Biochemist: This site on an invasion protein from Hyphomicrobiales offers a largely polar strand beside a loop bearing proline, glycine and arginine. How does a minibinder grip a surface with so little grease?

The target: MVALAIGETFAQEHATLPGRASSLQESYADWIVSCVQRKNRHCLLMQQQTQQNGQRLLAIEIAAGGDGKTATGTLVLPFGLALDAGVSLQVDEKSSEAPVRFSTCLPAGCVVPLSFDGAALAELRTGAVLKMMAKTANTNEPISLSASLKGFSAAFDRVTALMK

The starting binder: SVIRKYHFTLDDLREAIRAIRAGIARENGEEPEDDSPEGRLSDADIDFLLQVARRAARRNPADYTLRGALEYILALAERALNAGEPLDLTIR

Predicted structure:
Amino acid sequence: MVALAIGETFAQEHATLPGRASSLQESYADWIVSCVQRKNRHCLLMQQQTQQNGQRLLAIEIAAGGDGKTATGTLVLPFGLALDAGVSLQVDEKSSEAPVRFSTCLPAGCVVPLSFDGAALAELRTGAVLKMMAKTANTNEPISLSASLKGFSAAFDRVTALMK
Amino acid sequence: SVIRKYHFTLDDLREAIRAIRAGIARENGEEPEDDSPEGRLSDADIDFLLQVARRAARRNPADYTLRGALEYILALAERALNAGEPLDLTIR
């Protein structure tokens, strides 16, 4: 029951999505920026691929770090992979990183948490293709999935702008 | 090309309508009923409104006014609110 009315005005501090939208999706070539405004704004960029039968082949979701210079993400891959072998990521024909461990498997697929420092993020922003290399569970044979990076840099710029 | 999709809940429509009405009053040289900071349109809001209006109005884009864009979007938002429905906008 405080009667004091303090007219506090902060330009841009009540940041809403453009046009006061509750949520948005914006496509940038092969990547989609998605934001939802509730108590807090949540923005990410994502790509999903499906097989001809309609089943999901992979899904990637990436969120910008607080400084916009790093990123975290989640990769969802199909069942039937050798989980102990992990997943190696490679941008174009550059050196691949050490395998990343699977976290868990859910009804939608097996989850791999991703983390990108500044150098790794710079590779994603300038690259054309992200390869995800794993092994099959039954035969331990190499298998590779790929995701286009076309539009990644523009989508990442947009996510960082929408989160400011 | 960039495709943009925007969703407005009923509650956000009420807030958007309030801000748009205040903007129209300011364009007419009038005092808006709600002049709170939360009711003011940002530069991003104005850019969004102009983009929607230009693509829907089929007018010469160089001649479109801010007041005209605000009035066009207000009509869309009020129709959705009166129907008790959220609003979905797609900008191509």

Structural biologist: Every structure and outcome here is computed, not measured. Initially, the binder's first strand pairs with the target's Ser22 to Ser27, while its first two helices meet the target's Pro18 to Ser22.

Biochemist: The first step is A16E. The binder's Ala16, in helix one, rests against the target's Arg20. Does predicted binding drop?

Structural biologist: Yes, it drops, and no reliable pose emerges. An acid near arginine looks attractive, but it may crowd the binder's other acids there.

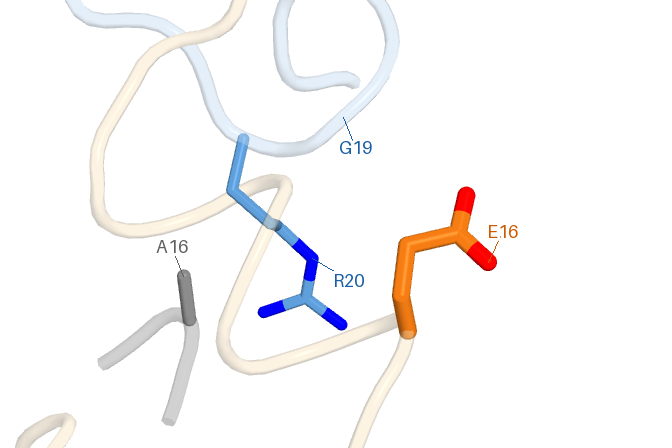
A16E laid onto the earlier pose near target Gly19 and Arg20, with the old side chain gray, the new orange and target residues blue. In every panel, a dashed line is a polar contact in that particular model; the text counts only contacts that most of the models share.

Biochemist: Take E15Y+D45S+F48V. The binder's Glu15 grazes target Arg20. In helix two, Asp45 salt-bridges that arginine and hydrogen-bonds to target Gly19's backbone, while Phe48 covers target Pro18 and Gly19. Predicted binding stays about equal: true or false?

Structural biologist: False; it is worse, with no dependable pose. Losing both charge and bulk against the loop could explain it, though the swaps cannot be separated.

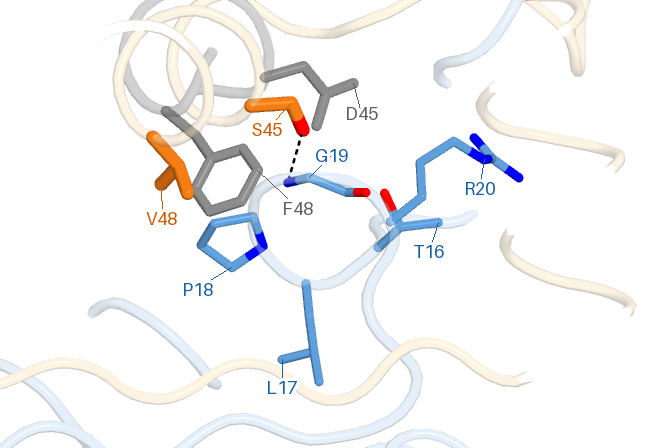
D45S+F48V beside target Pro18, Gly19 and Arg20.

Biochemist: What would you anticipate from I3V+D45E+F48W? The binder's Ile3 makes backbone hydrogen bonds with target Ser27; the other two hold the loop as before.

Structural biologist: Essentially no predicted change, so the running best stays. Val3 keeps the backbone bonds, Glu45 the salt bridge though not the Gly19 bond, and Trp48 the packing. Similar chemistry apparently suffices.

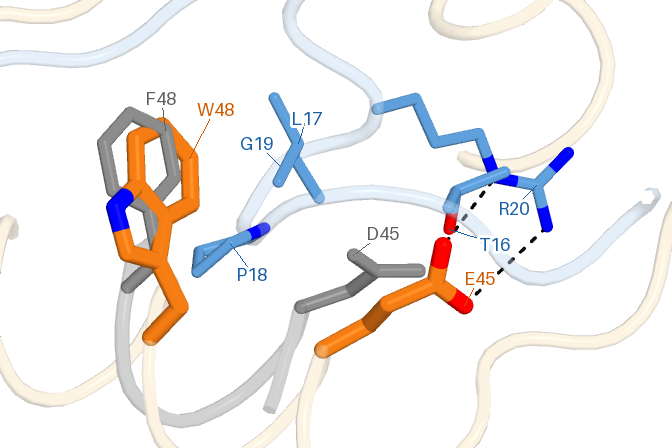
D45E+F48W beside target Pro18, Gly19 and Arg20.

Biochemist: Judge K5E+H7R+A19T. The binder's Lys5 pairs backbones with target Gln25, His7 does so with target Ser22 and Ser23, and Ala19 brushes target Arg20. Does modelled binding fall?

Structural biologist: It falls, leaving the pose uncertain. Even residues bonding through their backbones may need particular side chains, but no single swap can be blamed.

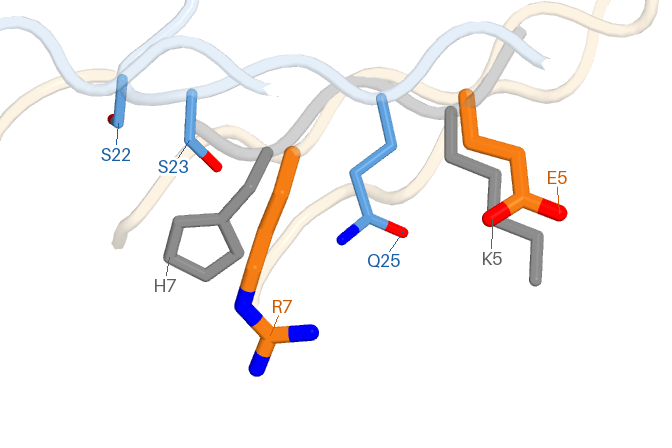
H7R+K5E beside target Ser22, Ser23 and Gln25.

Biochemist: Next, K5T+D12N+F48L. Besides the strand pairing and loop cover, this alters the binder's Asp12, which touches and hydrogen-bonds to target Ser22. Is predicted binding about equal?

Structural biologist: No, it is worse, again without a trustworthy pose, so the contacts cannot say why.

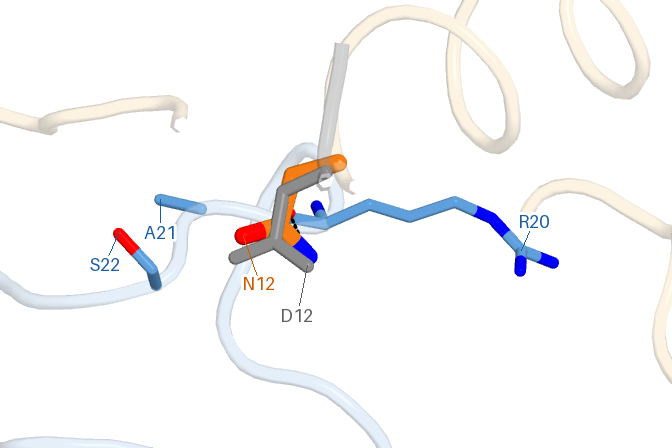
D12N beside target Arg20, Ala21 and Ser22.

Biochemist: And if you tried I73G? The binder's Ile73, in helix three, has no lasting contact with the target.

Structural biologist: A predicted improvement, and a new running best. Gly73 makes no lasting contact either, so the interface offers no explanation.

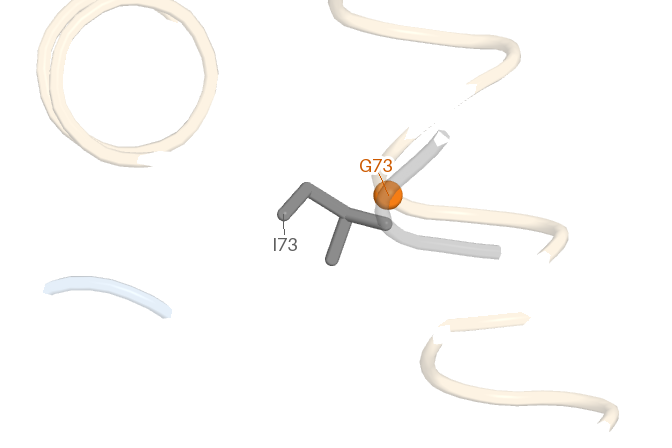
I73G, with no target residue close enough to draw.

Biochemist: Now E15S. In the running best, the binder's Glu15 salt-bridges target Arg20. Does computed binding drop?

Structural biologist: No, it climbs, and the swap stays. Ser15 hydrogen-bonds to Arg20, and the binder's Asp45 regains its bond to target Gly19. With Asp45 already supplying charge, a small neutral partner may fit better.

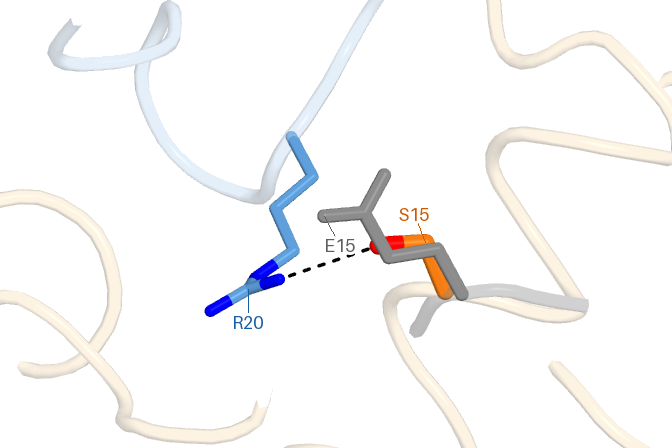
E15S beside target Arg20.

Biochemist: The binder's Ala16 now only skims target Gly19 and Arg20. Claim: A16I leaves predicted binding about equal.

Structural biologist: False; it improves, giving a new running best. Ile16 packs against Arg20, probably suiting the arginine's hydrocarbon stretch better than tiny alanine or charged glutamate.

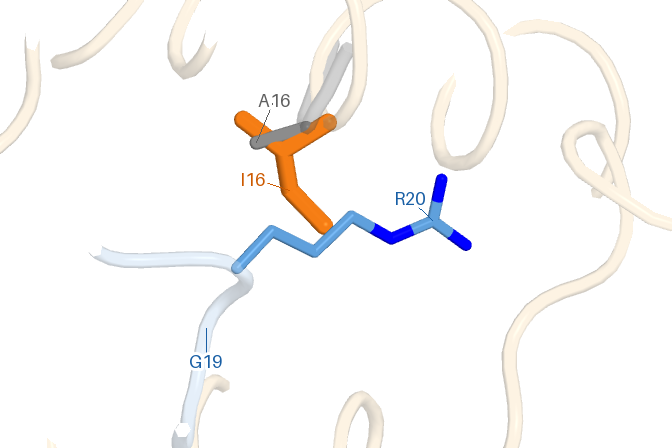
A16I beside target Gly19 and Arg20.

Biochemist: What would you expect from H7S? The binder's His7 still pairs with the backbone of target Ser22 and Ser23.

Structural biologist: A predicted decline. Ser7 keeps those bonds, so the contacts leave this unexplained; perhaps histidine better supports the strand.

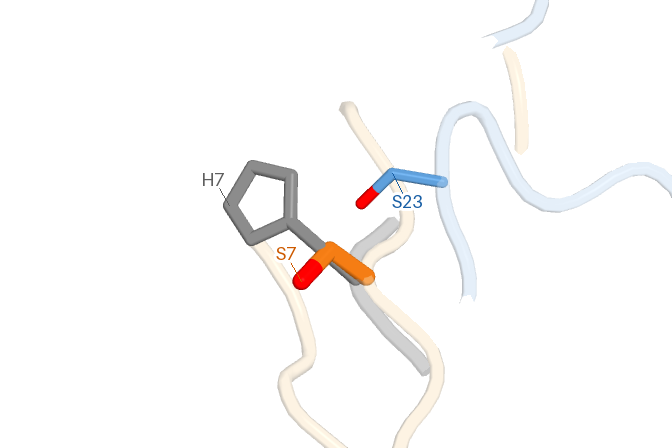
H7S beside target Ser23.

Biochemist: Judge R4Y+I16M+F48L. The binder's Arg4 salt-bridges target Glu26 but sits near the like-charged target Arg158. Ile16 and Phe48 lie against the target's loop. Does predicted binding weaken?

Structural biologist: Yes. Tyr4 touches Glu26 without a salt bridge, Met16 meets Gly19 and Arg20, and Leu48 keeps Pro18 but loses Gly19. Either loss might contribute.

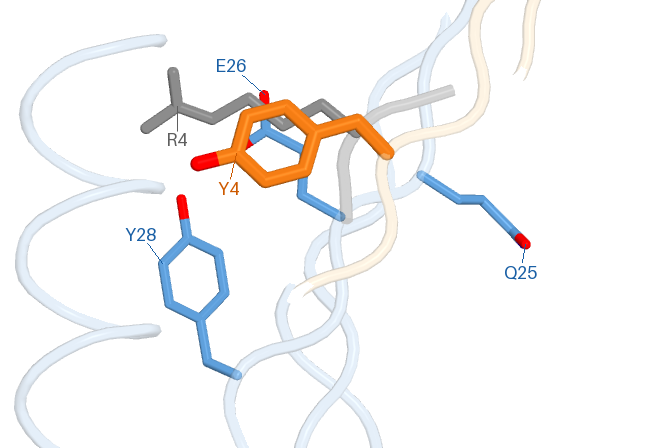
R4Y beside target Gln25, Glu26 and Tyr28.

Biochemist: The binder's Asp12 hydrogen-bonds to target Ser22, backbone included. True or false: D12F binds about equally in the prediction?

Structural biologist: False; it fares worse. Phe12 leans on target Ala21, Ser22 and Gln37, but its ring cannot replace those hydrogen bonds, which likely matter more than packing.

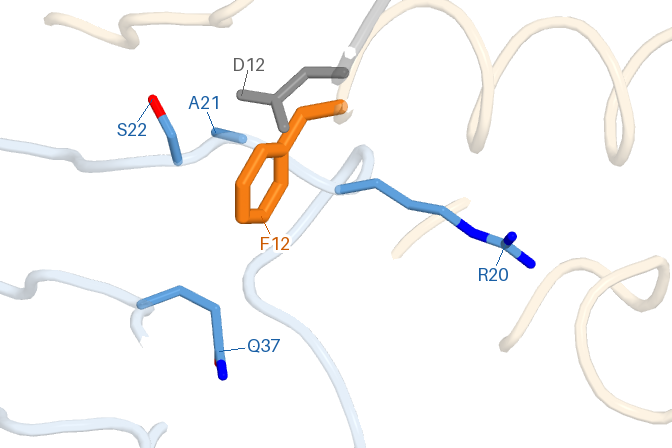
D12F beside target Arg20, Ala21, Ser22 and Gln37.

Biochemist: Suppose you tried A19M, where the binder's Ala19 hardly reaches target Arg20?

Structural biologist: Essentially no predicted change, so it is not kept. Met19 packs against Arg20, but the binder's Ser15 loses its bonds there; the effects may cancel.

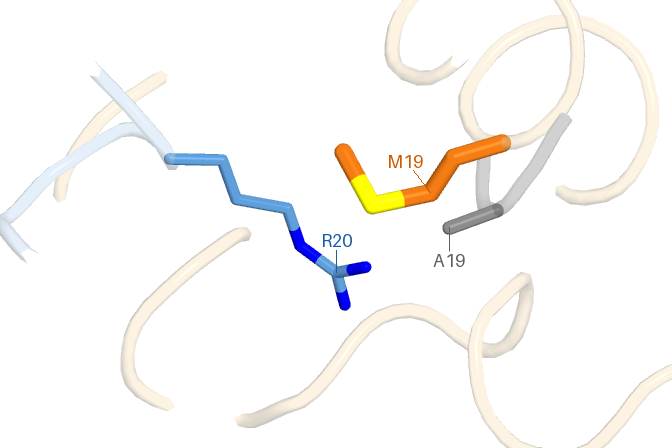
A19M beside target Arg20.

Biochemist: Consider D45G, where the binder's Asp45 salt-bridges target Arg20. Does modelled binding drop?

Structural biologist: It does. Gly45 holds no steady contact. This lone swap suggests the acid matters, though glycine may also loosen the helix.

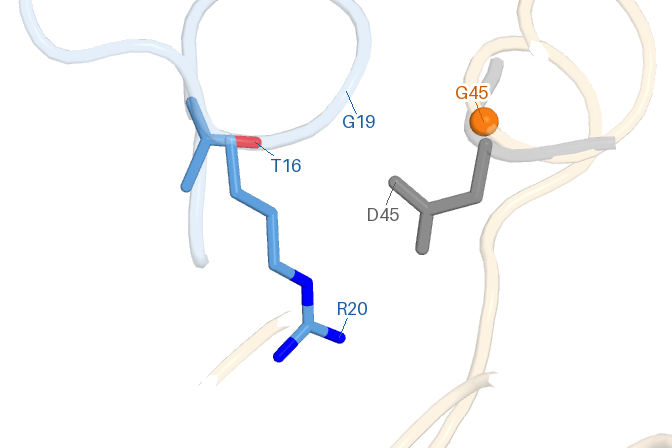
D45G beside target Thr16, Gly19 and Arg20.

Biochemist: Take R4H+D12N+A77F. The binder's Arg4 pairs with target Glu26 near Arg158, Asp12 bonds to target Ser22, and Ala77, in helix three, has no regular target contact. About equal predicted binding?

Structural biologist: No, better, and all three enter the running best. His4 touches Glu26 without the salt bridge or nearby repulsion. Asn12 hydrogen-bonds to the backbones of target Arg20 and Ser22, plausibly because an amide both donates and accepts. Phe77 stays off the interface. Credit remains unassigned, especially as D12N also appears in an earlier losing combination.

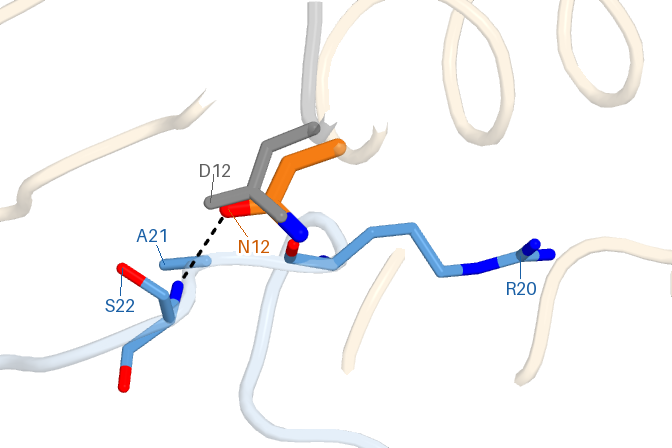
D12N beside target Arg20, Ala21 and Ser22.

Biochemist: What would you anticipate from H7Q+T9Q+A44I? The binder's His7 bonds to target Ser22 and Ser23, its loop residue Thr9 grazes Ser22, and Ala44 in helix two brushes target Pro18 and Gly19.

Structural biologist: A large predicted decline. The pose shifts, none of the new residues holds steady contact, and the binder's Asn12 loses its Ser22 bond. Disturbed strand pairing or crowding at the loop might be responsible.

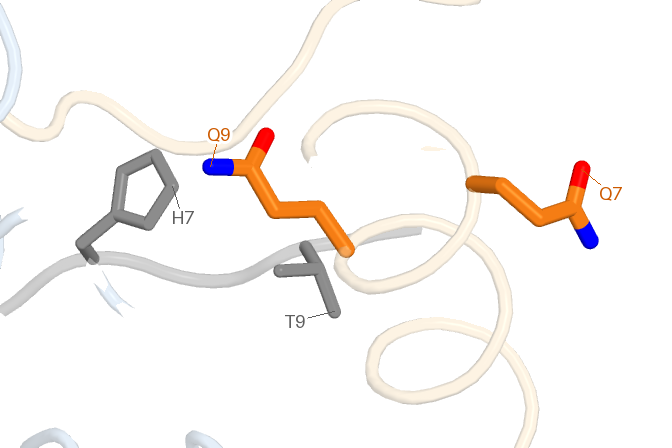
H7Q+T9Q, with the old binder laid onto the new pose and no target residue close enough to draw.

Biochemist: Judge Y6V+I16W+F48M. The binder's Tyr6 touches target Ala21 and Leu24 and hydrogen-bonds to target Glu26. Ile16 covers target Gly19 and Arg20, and Phe48 covers Pro18 and Gly19. Does predicted binding drop?

Structural biologist: No, it climbs, and these swaps are kept. Val6 retains only Leu24 and Met48 only Gly19, while Trp16 both packs on Gly19 and Arg20 and hydrogen-bonds to their backbones. The strand also resettles, with binder Val2 replacing Ile3 as target Ser27's partner. Tryptophan's broad ring and NH may suit the loop, but its share is not isolated.

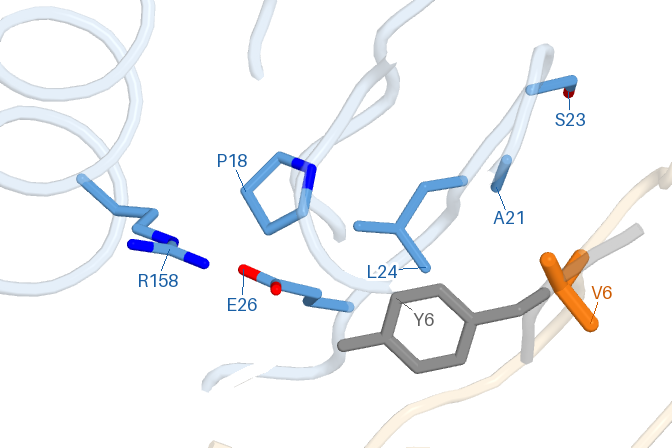
Y6V beside target Ala21, Leu24 and Glu26.

Biochemist: Which design comes out best overall?

Structural biologist: That one, carrying R4H+Y6V+D12N+E15S+A16W+F48M+I73G+A77F. It has a confident modelled interface and is predicted to bind far better than the start.

Its sequence: SVIHKVHFTLDNLRSWIRAIRAGIARENGEEPEDDSPEGRLSDADIDMLLQVARRAARRNPADYTLRGALEYGLALFERALNAGEPLDLTIR

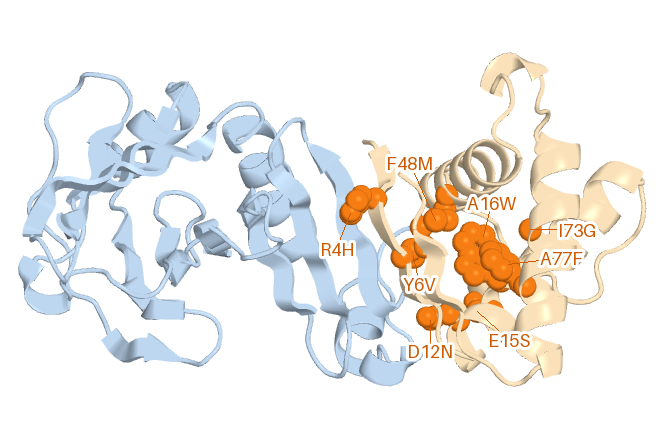
The whole final complex, target pale blue and binder pale orange, with side chains that differ from the start as orange spheres.

Biochemist: So what does this target want?

Structural biologist: The predictions favor a binder strand paired along the target's Ser22 to Ser27, with histidine at binder position 7 and nonpolar side chains at 3 and 6 against target Leu24. They also favor surrounding target Arg20 with varied chemistry: an acid at binder position 45, a small neutral hydrogen-bonding residue at 15, and a bulky uncharged one at 16, with Phe8 and the backbones of the binder's Glu38 and Arg40 alongside. Position 12 suits a polar side chain bonding to target Ser22, and 48 a sizeable hydrophobic one over target Gly19, though the evidence at 48 comes only from combinations. They disfavor an acid at 16, phenylalanine at 12, serine at 7 and stripping the side chain from 45.